Researcher: The starting design is a nanobody against the sulfur carrier protein ThiS from Marinomonas.

Target: MKIMLNDAPYEFTGKTLEDLVIELDKSQQGIAIALNQQVIPKSLWCSTGLDEQSLVFIFESIAGG

Starting design: QVQLVESGGGLVQAGGSLRLSCAASGSIFIPDFYGWYRQAPGKQRDFLAVIGTNGITDYADSVKGRFTISRDNAKNTAYLQMNSLKVEDTAVYYCAAPLLRTSRSKYWGQGTQVTVSS

Co-folded model of the target and the binder:
């Protein structure tokens, strides 16, 4: 399915937010996620499904510039 | 144009508390999200906490249980209540208000220094 990840198209192969975090190989401890303008707590990622054109934003640490 | 101004930083002893504020000015809309970040010298800018328009929050594990993010939409302001402060919490604290639909967040405040002494 095609989703929007941080304002860019992304071809997602899983089903849930947890699947997305695993596919992206991200540490869950230092991030947060919003789906369709709603913060989704980490405890709900495994039960939160994505669909075509879901809007996903990941809040994460920023490399020093 | 949106401006973000952080305040409430200062010197505090370990075990103490501080409340930071982030005032959004020059905006005619309520941000979808407020986020708090911090940066110590020589380190990356770490994500700490986020709050959405409906009040749902999430936190980085390093601060969960000690820090609480909140917002007051009538005042266009976000807060970070920091309890049980540790020396390693010493950093410049930044507020961000990402705008997912119309633009990426363009603005960070200048930051507010928090110094925790032992």
């Amino acid at each position: 399915m095609k989703i929007m990840l941080n304002d860019a198209p992304y071809e997602f192969t899983g089903k849930t937010l947890e699947d997305l975090v695993i596919e992206l190989d991200k540490s869950q401890q230092g991030i947060a996620i919003a789906l369709n303008q709603q913060v989704i707590p980490k405890s709900l990622w495994c039960s939160t499904g994505l669909d075509e054109q879901s809007l996903v934003f990941i809040f994460e640490s920023i490399a020093g510039g | 144009q949106v401006q973000l101004v952080e305040s409430g930083g200062g010197l505090v002893q370990a075990g103490g508390s501080l409340r930071l504020s982030c005032a959004a000015s020059g905006s005619i809309f309520i941000p979808d999200f407020y986020g708090w970040y911090r940066q110590a010298p020589g380190k990356q800018r770490d994500f700490l906490a986020v709050i959405g328009t409906n009040g749902i929050t999430d936190y980085a594990d390093s601060v969960k249980g000690r820090f609480t993010i909140s917002r007051d939409n009538a005042k266009n302001t976000a807060y970070l209540q920091m309890n049980s402060l540790k020396v390693e919490d010493t950093a410049v604290y930044y507020c961000a208000a990402p705008l997912l639909r119309t633009s990426r967040s363009k603005y960070w405040g200048q930051g507010t220094q928090v110094t925790v002494s032992s």

How does it sit?

Modeller: Every structure and binding effect here is a prediction; nothing has been made or measured. Numbering runs sequentially along each chain. The binder's F33, F47, V50 and P98 surround target F59, while its framework lines target E60 to A63 and its CDR2 reaches V39, P41 and K42.

Researcher: The first mutant combines F33->I, G52->S and D58->G. F33 rests on target A34, Q37, V39 and F59, G52 grazes V39, and D58 binds K42 by a salt bridge and a hydrogen bond to its backbone. Is predicted binding compromised?

Modeller: Yes, severely, with no reliable pose. Losing both an aromatic ring and a charge pair could explain it, but the mutations are inseparable here.

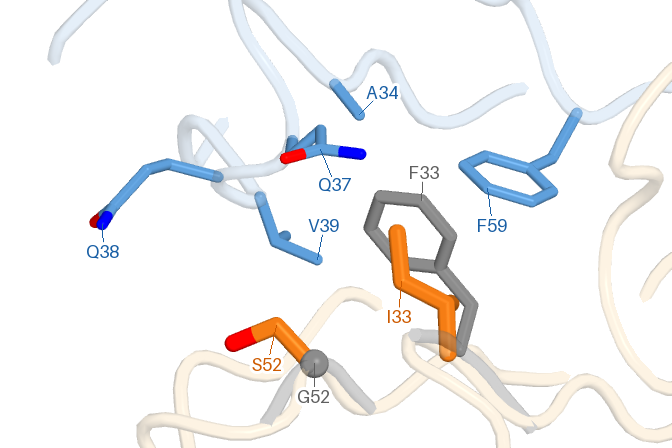
F33->I and G52->S overlaid on the starting pose near target Q37, V39 and F59, with old side chains gray, new ones orange and target residues blue. Dashes in these pictures mark polar contacts in a single prediction; the text follows the consensus of the predictions, so the two can differ.

Researcher: Take D58->Q, at the K42 bridge, with R101->K in CDR3, which brushes target Q37. Is modelled binding preserved, improved or reduced?

Modeller: Reduced. Q58 still bonds to target K42's backbone, but its neutral amide cannot form the bridge, a likely cost. Binder D61 takes over that pairing, Y59 loses its hydrogen bond to K42, and K101 has no steady contact.

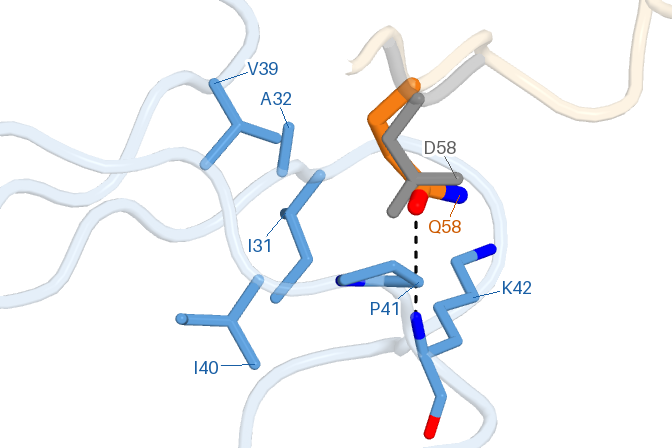
D58->Q beside target A32 and K42.

Researcher: Give me a call on G52->S and N54->K, in CDR2, which skim target V39 and Q38 respectively: keep, cut or indifferent?

Modeller: Cut; predicted binding falls sharply and no convincing pose emerges. Perhaps the loop needs glycine's smallness or flexibility, though the lysine may contribute.

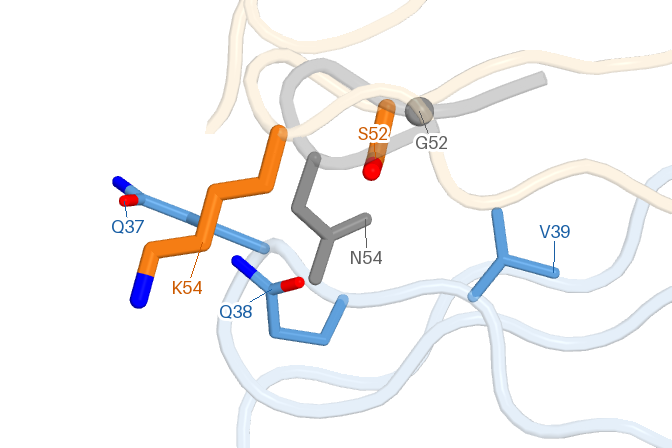
G52->S and N54->K near target Q37, Q38 and V39.

Researcher: D32 barely reaches target Q37, D58 holds K42, and R104 has no steady partner. Do D32->E, D58->E and R104->I weaken predicted binding?

Modeller: Yes. E32 meets target Q37 and I104 meets F57, but E58 merely leans on A32 and K42, and binder Y59 loses its bond. Glutamate keeps the charge, so its extra length may be the trouble.

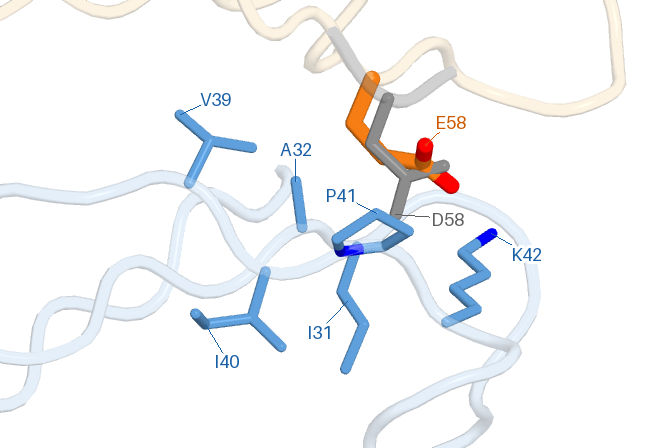
D58->E beside target A32 and K42.

Researcher: I56 lies against target V39 and P41, which T57 only brushes. Where do I56->T and T57->S leave modelled binding?

Modeller: About level. Those contacts persist, although binder Q44 leaves target S61. Threonine, branched like isoleucine, apparently covers this patch adequately.

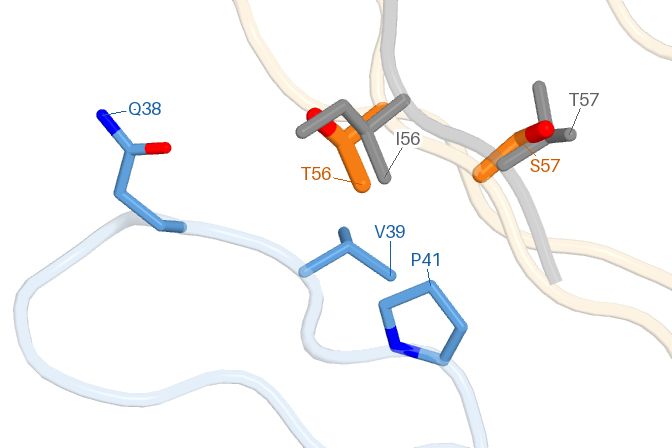
I56->T and T57->S near target V39 and P41.

Researcher: Your call on D32->N with R101->K, both at the fringe of target Q37?

Modeller: Indifferent; predicted binding is essentially flat. N32 hydrogen-bonds to Q37, and K101 grazes target D7. Tolerance of K101 here points to D58->Q as the earlier liability.

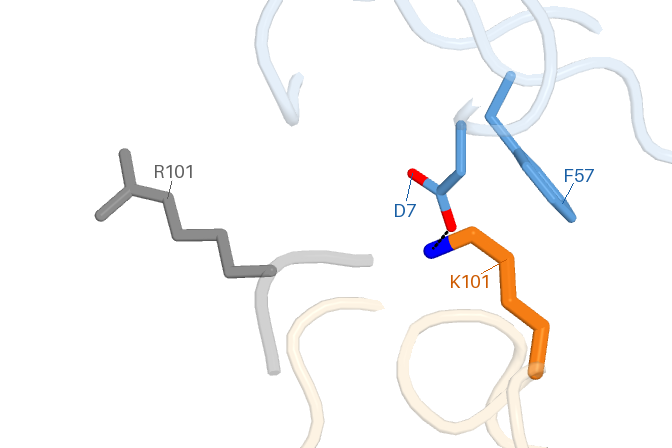
R101->K near target D7 and F57, with the old binder overlaid on the new pose.

Researcher: Do I30->R and T53->I, at CDR positions without steady target contact, compromise predicted binding?

Modeller: No, it roughly matches the incumbent. Neither newcomer engages the target, which probably explains the tolerance.

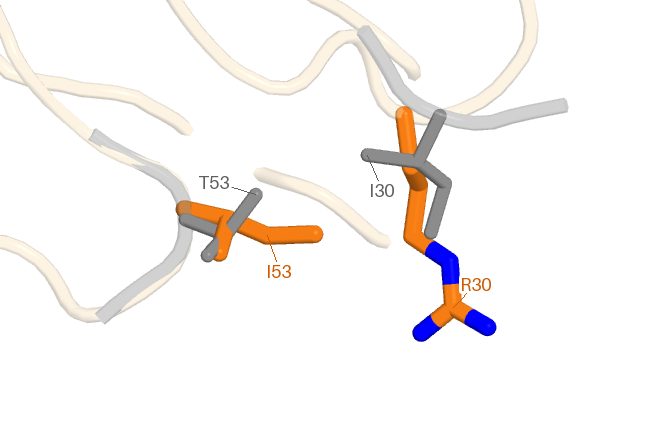
I30->R and T53->I, with no target residue close enough to draw.

Researcher: Consider F33->H, D58->W and P98->K. F33 and P98 both touch target F59, and D58 pairs with K42. Preserved, improved or reduced?

Modeller: Greatly reduced in the prediction, with no dependable pose. Polar groups beside a hydrophobic patch and a bulky ring replacing the acid are all plausible culprits.

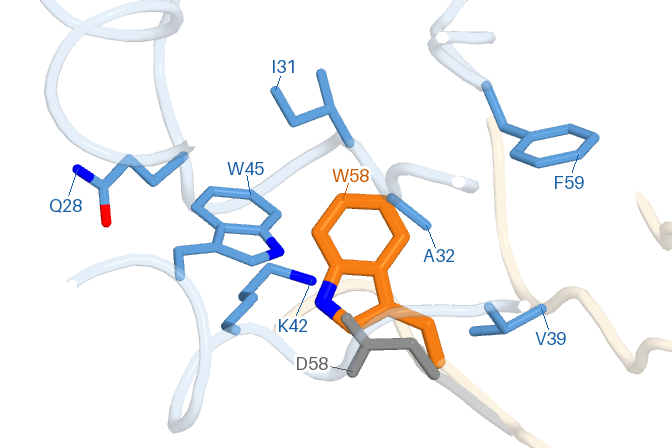
D58->W overlaid on the incumbent's pose near target A32, K42 and W45.

Researcher: Keep or cut D58->E with L100->E? D58 bridges to target K42, and L100 rests on target F57.

Modeller: Cut; predicted binding worsens. E58 bonds to K42's backbone, but the bridge passes to binder D61 and Y59's bond goes. E100 loses target F57, plausibly because a carboxylate prefers water to an aromatic face.

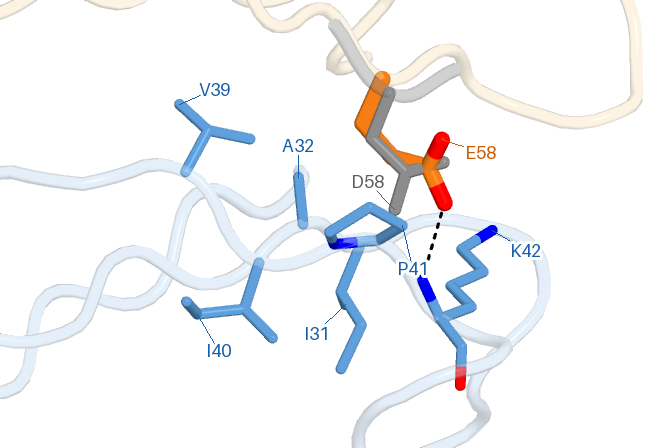
D58->E beside target A32 and K42.

Researcher: I51 barely meets target V39, while L100 sits on F57. Do I51->N and L100->F hurt modelled binding?

Modeller: Yes, badly; the pose becomes uncertain. Position 51 usually faces a nanobody's core, so replacing it might disturb CDR2. Phenylalanine may also fit poorly where leucine sat.

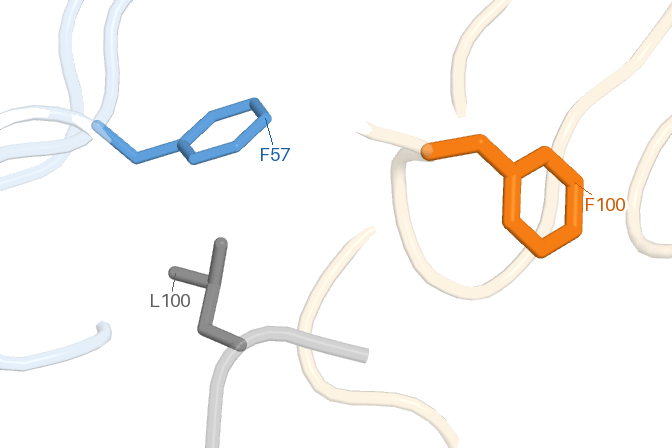
L100->F overlaid on the incumbent's pose beside target F57.

Researcher: What happens to predicted binding with D32->E, at the edge of target Q37, and D58->G, at the K42 bridge?

Modeller: It is reduced. E32 hydrogen-bonds to Q37 and binder D61 pairs with K42, but G58 hardly touches the target. Those gains seem unable to replace the aspartate.

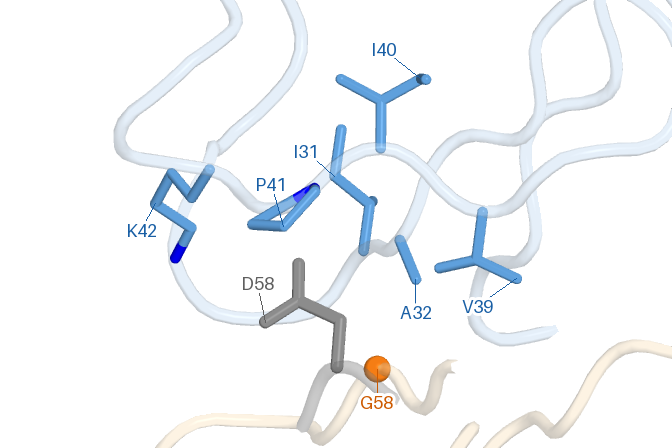
D58->G near target A32, V39 and K42.

Researcher: Your call on Y34->F and T57->S? Y34 has no steady contact, and T57 skims target V39 and P41.

Modeller: Keep; predicted binding improves, making this the incumbent. The contacts are unchanged and don't explain it. T57->S appeared earlier in a level mutant, which hints at Y34->F without isolating it.

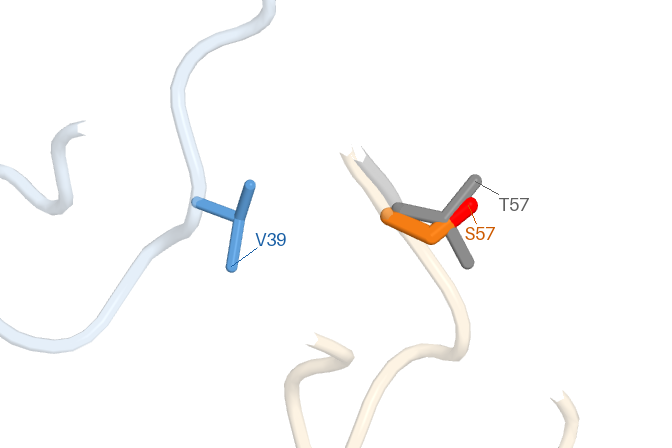
T57->S beside target V39.

Researcher: On that background, do I51->M, Y59->W and S103->L compromise predicted binding? I51 grazes target V39, Y59's backbone bonds to K42, and S103 brushes N6 and F57.

Modeller: Yes, heavily. Yet M51 and W59 retain those contacts, and L103 settles against target N6, so the interface offers no explanation. Both mutants altering I51 fare badly, suggesting a structural role.

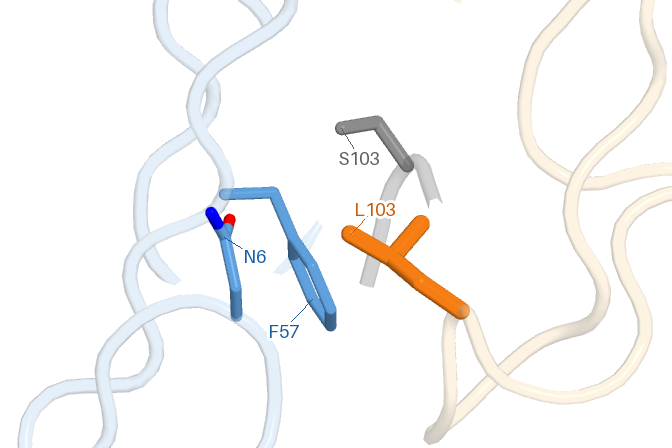
S103->L near target N6 and F57, with the old binder overlaid on the new pose.

Researcher: In CDR3, P98 now only grazes target F59, while S105 and K106 lack steady partners. How does modelled binding respond to P98->I, S105->R and K106->P?

Modeller: It improves, and all three carry forward. I98 lies against target F57 and F59, and binder F33 extends to Q38 and F57. R105 and P106 make no steady contact. Fuller hydrophobic packing is a likely reason, though the other two could help shape the loop.

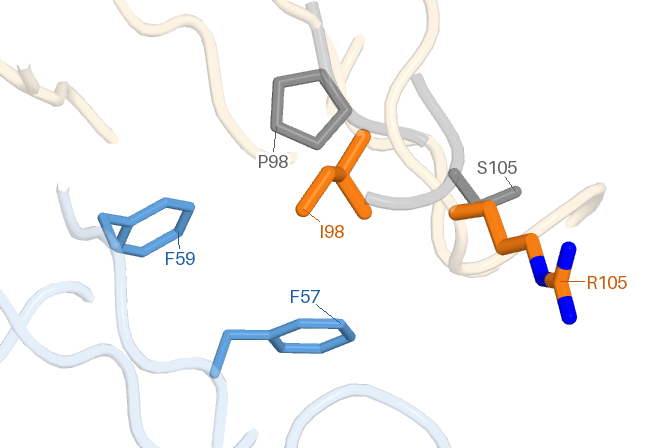
P98->I and S105->R near target F57 and F59.

Researcher: Keep, cut or indifferent on F29->Y in CDR1 and L99->V in CDR3, neither site steadily touching the target?

Modeller: Keep; predicted binding improves, giving a new incumbent. Neither replacement engages the target, so contacts leave the gain unexplained.

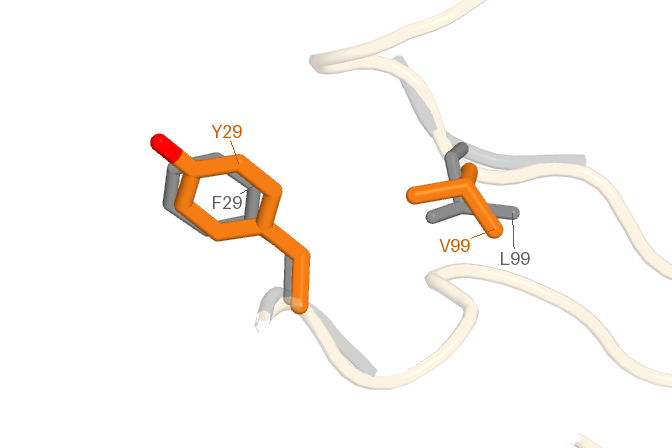
F29->Y and L99->V, with no target residue close enough to draw.

Researcher: G52 skims target V39, and R105 now brushes D7. Do G52->H and R105->N compromise predicted binding?

Modeller: Yes, greatly. H52 hydrogen-bonds to target Q37's backbone, but N105 has no steady partner, binder F33 loses Q38 and F57, and L100 loses L55. As with serine, a side chain at 52 may disturb the fit, though it never appears alone.

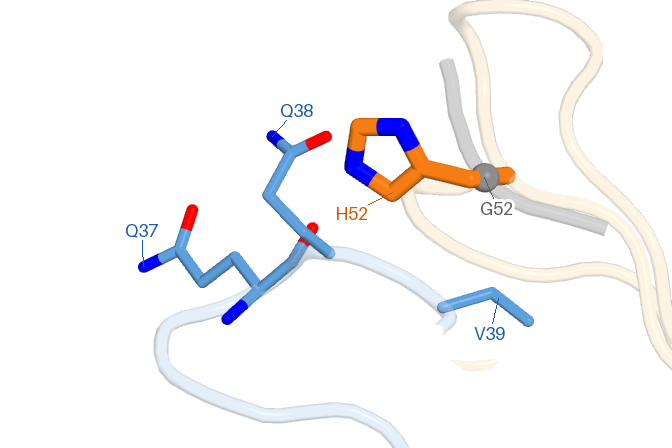
G52->H near target Q37, Q38 and V39.

Researcher: Which design comes out best?

Modeller: The one carrying F29->Y, Y34->F, T57->S, P98->I, L99->V, S105->R and K106->P. It has a confidently modelled interface and is predicted to bind far better than the start.

Final design: QVQLVESGGGLVQAGGSLRLSCAASGSIYIPDFFGWYRQAPGKQRDFLAVIGTNGISDYADSVKGRFTISRDNAKNTAYLQMNSLKVEDTAVYYCAAIVLRTSRRPYWGQGTQVTVSS

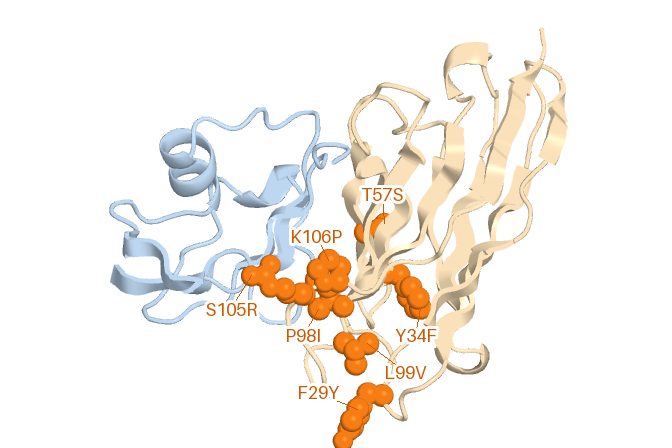
The final complex, target pale blue and binder pale orange, with mutated side chains as orange spheres.

Researcher: What does this target want from a binder?

Modeller: The predictions favor hydrophobic cover over target V39, L55, F57 and F59, supplied by binder F33, F47, V50, I98 and L100. They favor a short acid at binder 58 for target K42. In the best design, binder R104 also pairs with target D7, and framework R45, D46 and F47 hydrogen-bond to target S61 and I62.

They favor retaining binder G52 and I51, and avoiding charges against the aromatic patch or any of the tested replacements for D58, although these lessons come from combined mutations. Extra hydrogen bonds to target Q37 bring no evident predicted gain.